# Tuning a minibinder against Vibrio adenylate cyclase

The target is adenylate cyclase from Vibrio, possibly a single domain of it.

Target sequence: MYDEHLELQHILLEIKAERWHAIERFLFPYYCYRHRLVSRHGKPDWNLAREQLPRSSKITHRKQSVIEPLVPELSVIGLLKGFWKDNENITLEQLERLLATWLEYVVISKEELKALKQAGLEKSMPSEWYQTDQPTIGARFDKVEIKINR

Starting binder: MKTPRQEEQERLFKEVRRVVWNLLLNGAAAAAESEAALRDIRERAARAFGGADPAEEAAFKQLFGIVRRRLDRVQ

Predicted complex (target, then binder):
Amino acid sequence: MYDEHLELQHILLEIKAERWHAIERFLFPYYCYRHRLVSRHGKPDWNLAREQLPRSSKITHRKQSVIEPLVPELSVIGLLKGFWKDNENITLEQLERLLATWLEYVVISKEELKALKQAGLEKSMPSEWYQTDQPTIGARFDKVEIKINR
Amino acid sequence: MKTPRQEEQERLFKEVRRVVWNLLLNGAAAAAESEAALRDIRERAARAFGGADPAEEAAFKQLFGIVRRRLDRVQ
Repeated sequence: MYDEHLELQHILLEIKAERWHAIERFLFPYYCYRHRLVSRHGKPDWNLAREQLPRSSKITHRKQSVIEPLVPELSVIGLLKGFWKDNENITLEQLERLLATWLEYVVISKEELKALKQAGLEKSMPSEWYQTDQPTIGARFDKVEIKINR
Repeated sequence: MKTPRQEEQERLFKEVRRVVWNLLLNGAAAAAESEAALRDIRERAARAFGGADPAEEAAFKQLFGIVRRRLDRVQ
């Protein structure tokens, strides 16, 4: 997809310029292009994403739900930054693979988002995630017992 | 100002982290290359750390152990 490729190149440009704060705004649009969560005009579509993404078993009303990454976007950016520092380069293919592994979104309730916040997990993975040999993208959700219907 | 030994210690940490990234991106396909890398790293670390800085040596051993276990799982 042309828009997917362009968005990935925007992210790569920001990485190479070391503009880590600027990457966040490209992540969800990139995900939408990659997963075809786009309107008839080809733009990222939040309503379509809310309808089609995997959802929590506790969702009862659409208005009481939010789209939430499994790994906080700041943590995904941290992984990209770590890769950049350790390898002193990054290719478009490597970036695509890292995002394919770590950038994932689902629909949860506002109560579940509040539970993440109360557990100190709104913007970071659990502390043990950074020290384990088996890190999973679902670690925050497991910690506060958020179940996603597949 | 860093000594040559301190520079080697920093290189070894970075090289171990590169093995982590390679395993993350390539999985089992990276296993042979990663085995060779960890063997080289272990030999060099024996000289570079040598007990002079127990905190730094402990941190390195912890990271190396995590990577060693991760490599074993993909094989």

All structures and outcomes here are computed rather than measured, so real binding may differ.

## 1. L25S

Q: What does L25S, in the binder's first helix, do to the starting design?

A: The modelled interface deteriorates sharply, and the mutant has no reliable pose. Leu25 packs against the target's Phe83, Gln94 and Leu98. Small, polar serine probably leaves that largely hydrophobic patch unfilled. The starting design remains the reference, the best so far.

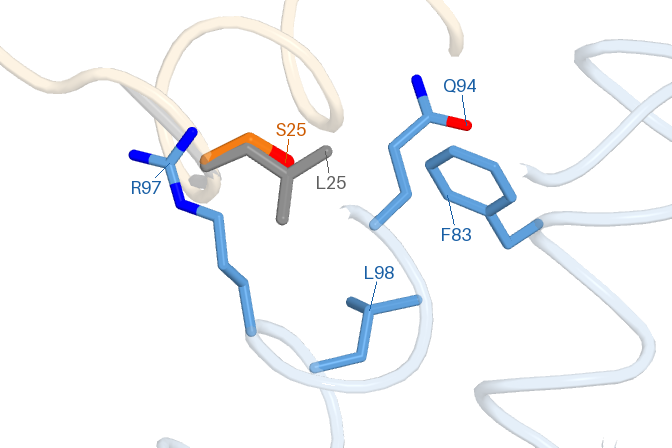
L25S overlaid on the earlier pose, with the old side chain gray, the new one orange, and target residues Phe83, Gln94, Arg97 and Leu98 blue. Only one of the repeated predictions is pictured each time, with dashes for its possible hydrogen bonds; the text follows the consensus of the predictions, so the two can differ.

## 2. R73E

Q: What happens when R73E reverses a charge in the third helix?

A: The mutant is predicted to bind more weakly. Arg73 forms a salt bridge with the target's Asp133, whereas glutamate puts a like charge beside it. A hydrogen bond to the target's Gln134 and a new salt bridge from binder Arg18 to target Glu88 apparently cannot compensate.

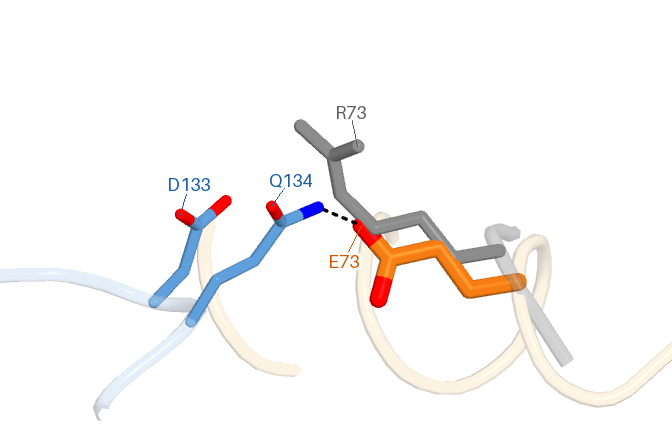
R73E with target residues Asp133 and Gln134.

## 3. R73M

Q: How does an uncharged side chain fare there, with R73M?

A: The modelled interface deteriorates, and the binder's placement becomes uncertain. Methionine is long and flexible like arginine, but cannot form a salt bridge with the target's Asp133.

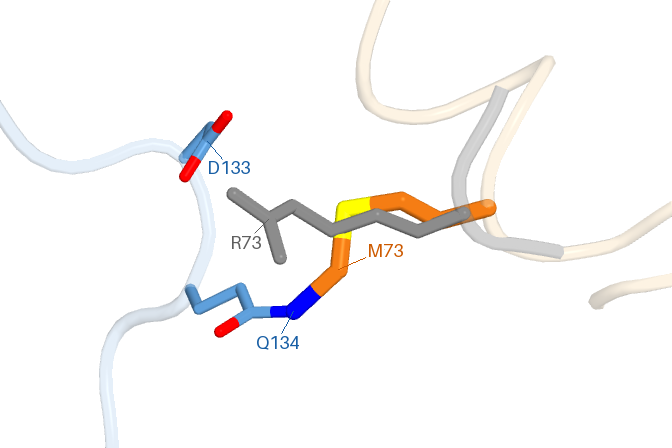
R73M with target residues Asp133 and Gln134.

## 4. N26Q

Q: What comes of lengthening a first-helix amide with N26Q?

A: Predicted binding weakens. Asn26 hydrogen-bonds to the target's Arg97, while Gln26 makes no consistent contact. The extra methylene may move the amide out of position.

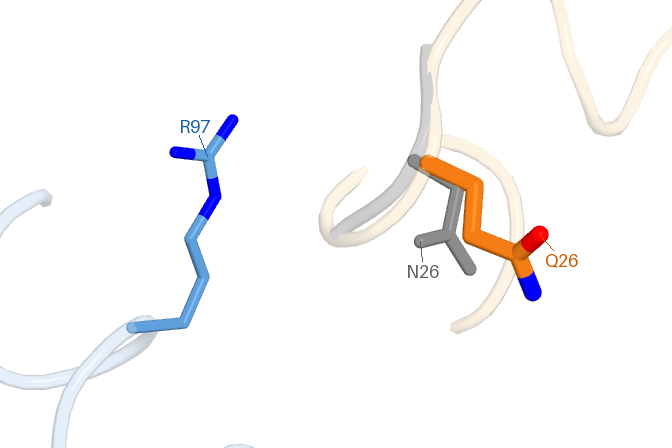
N26Q with target residue Arg97.

## 5. R73I

Q: What is the effect of a branched side chain, R73I?

A: This mutant is expected to bind more weakly. Isoleucine keeps the packing against the target's Gln134 but gives up the salt bridge to Asp133, suggesting that packing alone is not enough here.

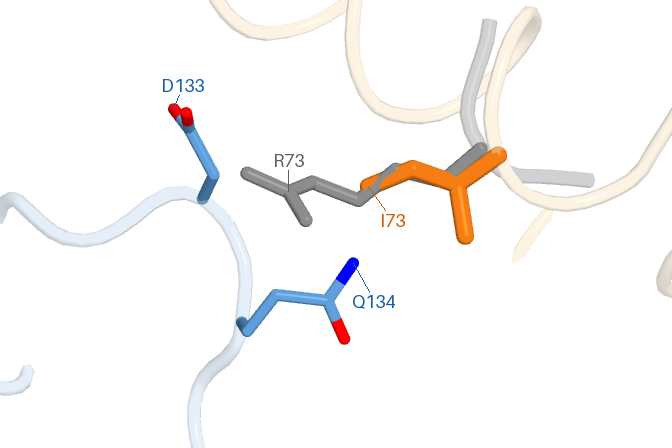
R73I with target residues Asp133 and Gln134.

## 6. W21I

Q: How does the first helix respond to W21I?

A: Predicted binding is far weaker, with no dependable pose. Trp21 lies against the target's Leu79, Gly82, Phe83, Asp86 and Leu98, and hydrogen-bonds to Asp86. Isoleucine is hydrophobic too, but lacks both the broad ring and the hydrogen-bond donor that probably make this residue an anchor.

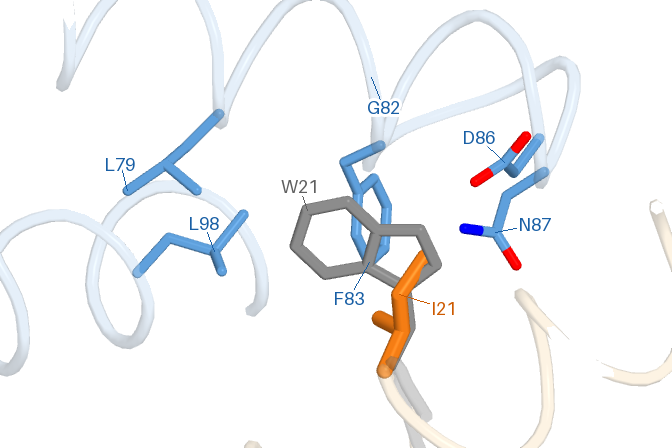
W21I overlaid on the earlier pose, with target residues Leu79, Gly82, Phe83, Asp86, Asn87 and Leu98.

## 7. I66Y

Q: What follows when I66Y puts a ring on the third helix?

A: The modelled interface deteriorates greatly, and the pose is left in doubt. Ile66 rests on Asp133 in a target loop, where the larger tyrosine may not fit.

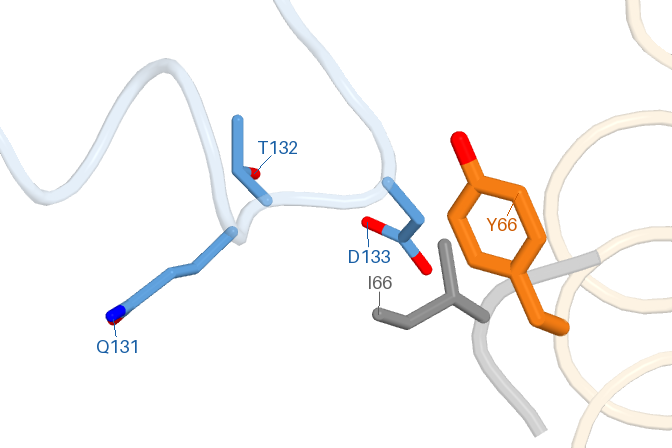
I66Y with target residues Gln131, Thr132 and Asp133.

## 8. N26Y

Q: What about a ring on the first helix, with N26Y?

A: The mutant is predicted to bind more tightly. The asparagine's hydrogen bond to the target's Arg97 gives way to packing against that residue, and Tyr26 hydrogen-bonds to the target's Glu93. Tyrosine seems to suit this site by offering both a flat face and a polar tip. This mutant becomes the reference.

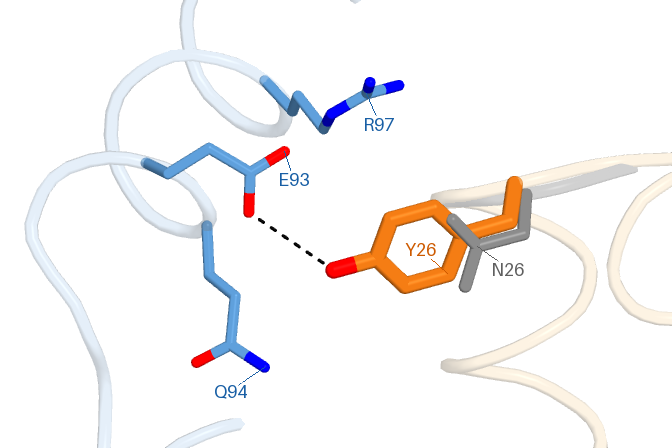
N26Y with target residues Glu93, Gln94 and Arg97.

## 9. R69Y

Q: How does R69Y, in the third helix, compare with the new reference?

A: It is predicted to bind more weakly. Tyr69 still packs on the target's Asp133 and adds a hydrogen bond to Gln134, but Arg69's salt bridge to Asp133 is gone. Binder Arg73 loses its bridge too, so the two arginines may work together.

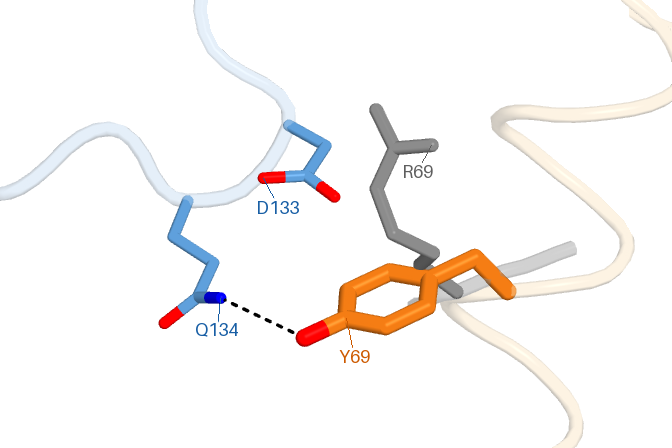
R69Y with target residues Asp133 and Gln134.

## 10. A59K

Q: What does adding a charge to the third helix with A59K do?

A: The modelled interface improves, and the substitution joins N26Y in the reference. Neither Ala59 nor Lys59 touches the target consistently, so the contacts do not explain the gain.

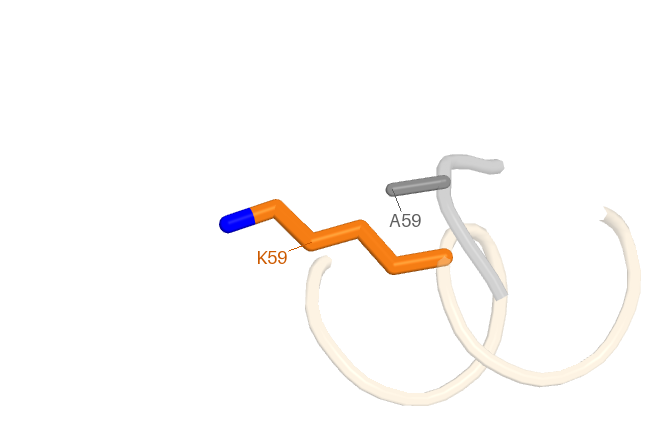
A59K, with no target residue close enough to be drawn.

## 11. Y26N

Q: With Lys59 in the binder, what happens when Y26N restores the original residue?

A: Predicted binding weakens. Asparagine recovers its hydrogen bond to the target's Arg97, but loses tyrosine's packing there and its bond to Glu93. Tyrosine is thus favored in both backgrounds, and it stays.

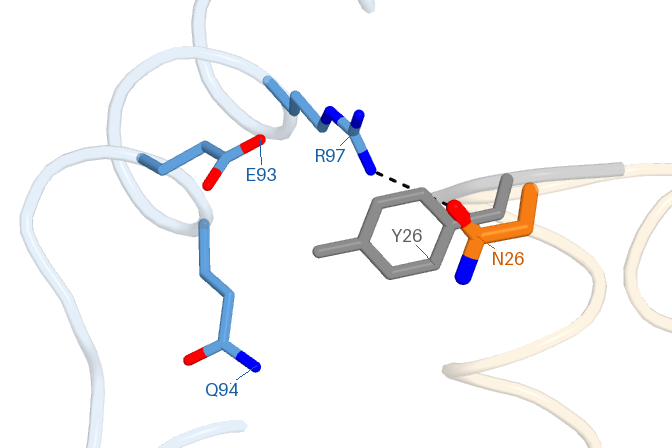
Y26N with target residues Glu93, Gln94 and Arg97.

## 12. R69Y

Q: How does R69Y behave now that the binder carries Lys59?

A: The mutant is expected to bind much more weakly. Tyr69 only grazes the target's Gln134, and the salt bridges from binder positions 69 and 73 to Asp133 again vanish. Binder Arg18 gains a bridge to the target's Glu88, seemingly a poor exchange.

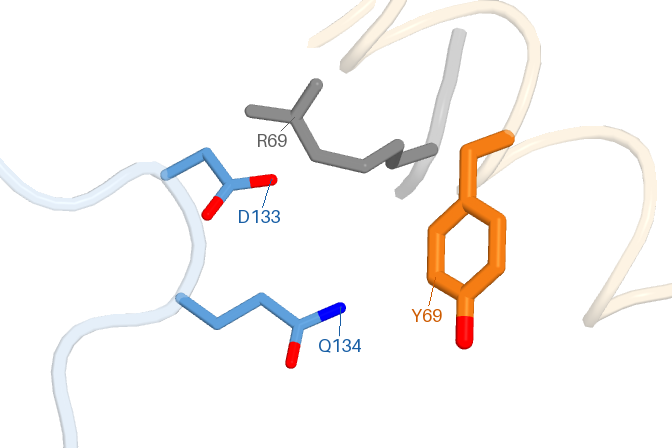
R69Y in the Lys59 background, with target residues Asp133 and Gln134.

## 13. R70A

Q: What results from shortening the neighboring arginine with R70A?

A: The modelled interface deteriorates. In the reference, Arg70 hydrogen-bonds to the backbone of the target's Thr132 and Asp133 and packs on Asp133. Alanine's methyl group cannot make those bonds and scarcely reaches Asp133.

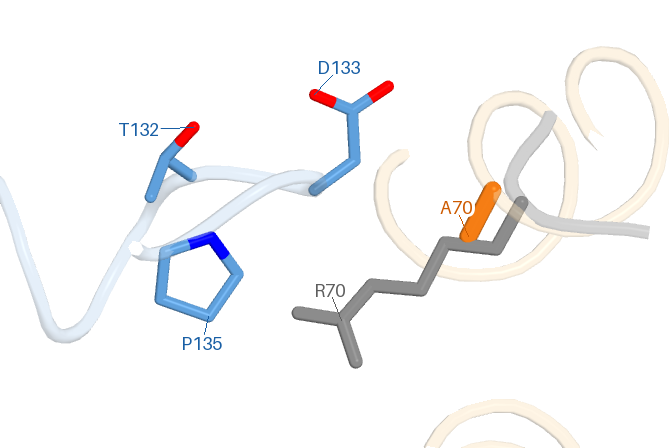
R70A with target residues Thr132, Asp133 and Pro135.

## 14. L25K

Q: How does a long, charged residue fare in the first helix, with L25K?

A: Predicted binding falls steeply, and no trustworthy pose emerges. Leu25 sits against the target's Phe83, Gln94, Arg97 and Leu98. Lysine would bring a positive charge near both the hydrophobic residues and Arg97. Together with the serine result, this points to a need for nonpolar bulk.

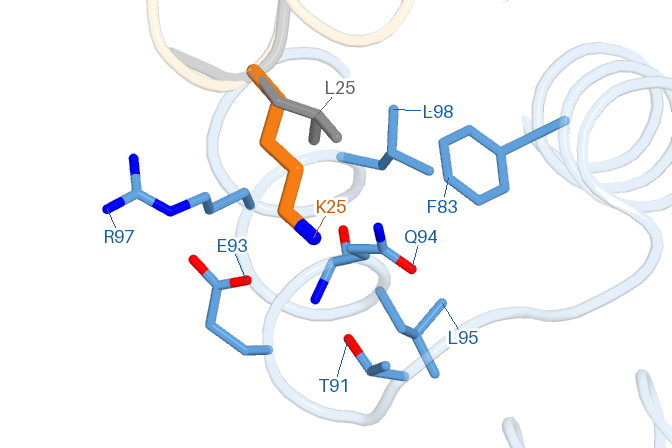
L25K overlaid on the earlier pose, with target residues including Phe83, Gln94, Arg97 and Leu98.

## 15. L24Q

Q: What does L24Q do to the leucine next door?

A: This mutant is predicted to bind more tightly and becomes the reference. Gln24 packs against the target's Trp102 just as leucine does, so this contact apparently tolerates a polar side chain. Binder Arg70 also gains packing on the target's Pro135, though the contacts give no clear reason for the improvement.

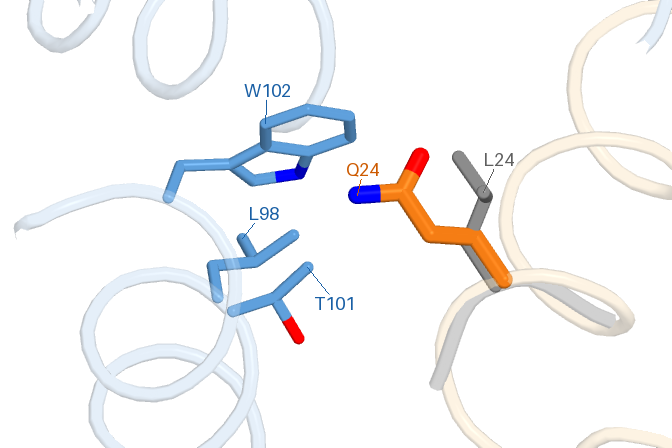
L24Q with target residues Leu98, Thr101 and Trp102.

## 16. R73H

Q: What changes with histidine in the third helix, R73H?

A: Expected binding is weaker. Arg73 now has both a salt bridge and a hydrogen bond to the backbone at the target's Asp133. Histidine, shorter and mostly neutral, makes neither and just brushes Gln134. Binder Arg70 also loses its contact with the target's Pro135.

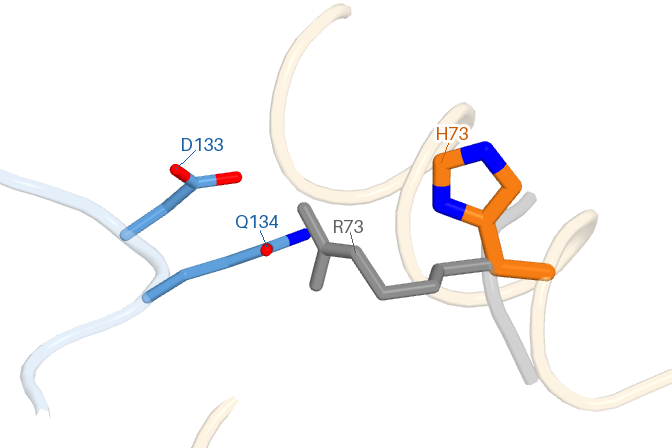
R73H with target residues Asp133 and Gln134.

## 17. R17E

Q: What happens when R17E reverses a charge in the first helix?

A: The modelled interface deteriorates severely, leaving the binder without a reliable placement. Arg17 packs against the target's Asp86 and forms a salt bridge with it. Glutamate probably turns that attraction into repulsion.

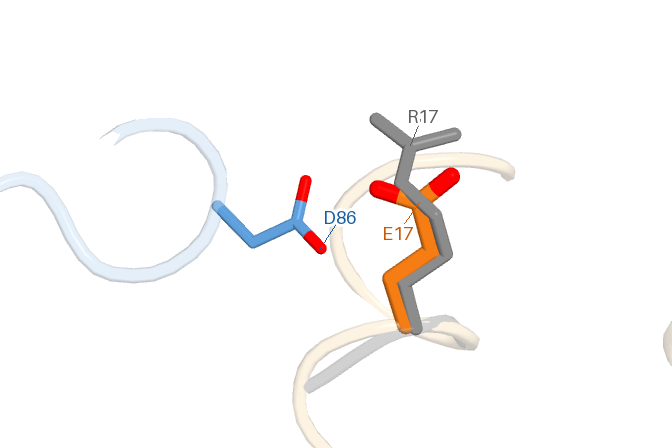
R17E overlaid on the earlier pose, with target residue Asp86.

## 18. R70W

Q: How does a large aromatic residue fare, with R70W?

A: The mutant is predicted to bind far more weakly. Tryptophan keeps the packing on the target's Pro135 but loses arginine's contacts with Asp133, including the hydrogen bond to its backbone. Binder Arg73's salt bridge also disappears, suggesting that the ring disturbs the neighboring polar network.

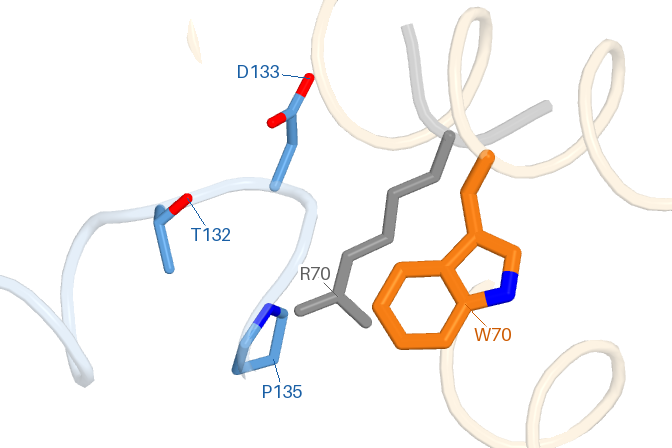
R70W with target residues Thr132, Asp133 and Pro135.

## 19. R70D

Q: And what does an acidic residue do there, with R70D?

A: Predicted binding is much weaker, and the pose is uncertain. Aspartate cannot replace Arg70 as a hydrogen-bond donor to the backbone of the target's Asp133, and it probably repels that residue's side chain.

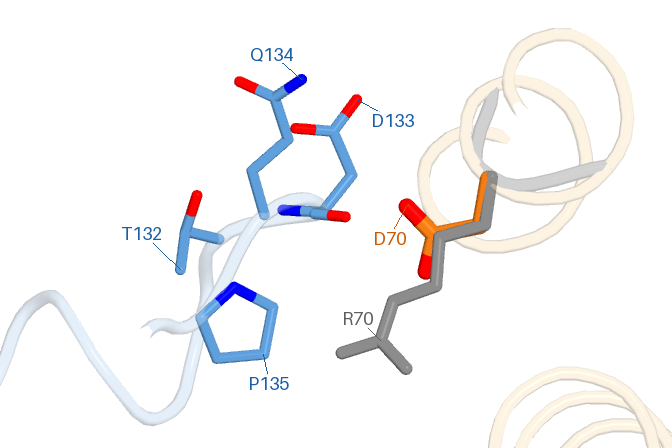
R70D overlaid on the earlier pose, with target residues Thr132, Asp133, Gln134 and Pro135.

## The best design

The best design carries L24Q/N26Y/A59K. It is predicted to bind much more tightly than the starting design, and its interface is modelled with confidence.

Final binder: MKTPRQEEQERLFKEVRRVVWNLQLYGAAAAAESEAALRDIRERAARAFGGADPAEEAKFKQLFGIVRRRLDRVQ

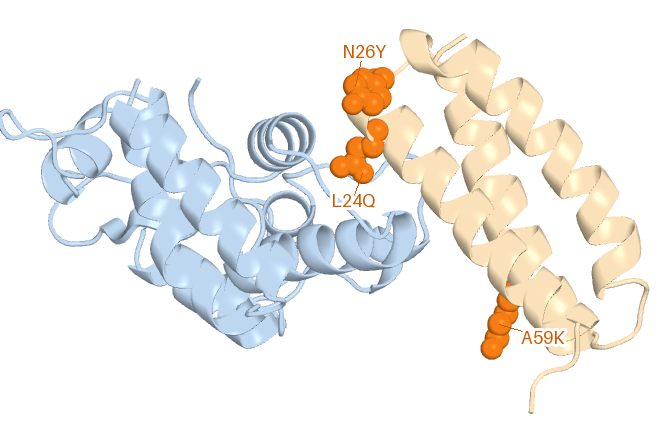
The final complex, with the target pale blue, the binder pale orange and the side chains that differ from the start as orange spheres.

## What this target wants from a binder

On the binder's first helix, the predictions favor a broad aromatic ring at Trp21 and nonpolar bulk at Leu25, covering the target's Phe83 and Leu98. Beside them, Arg17 supplies a positive charge for the target's Asp86, and Tyr26 spans its Glu93 and Arg97. Gln24 is preferred to leucine against the target's Trp102.

On the third helix, they favor Arg69, Arg70 and Arg73, which engage the side chain and backbone of the target's Asp133, with a compact Ile66 alongside. Lys59 is also favored, despite having no steady contact.

The predictions argue against shrinking Trp21, making position 25 polar, putting acids at binder positions 17, 70 or 73, and trading Ile66 or those three arginines for aromatic rings. Uncharged replacements for the arginines also fall short, even when they keep some packing.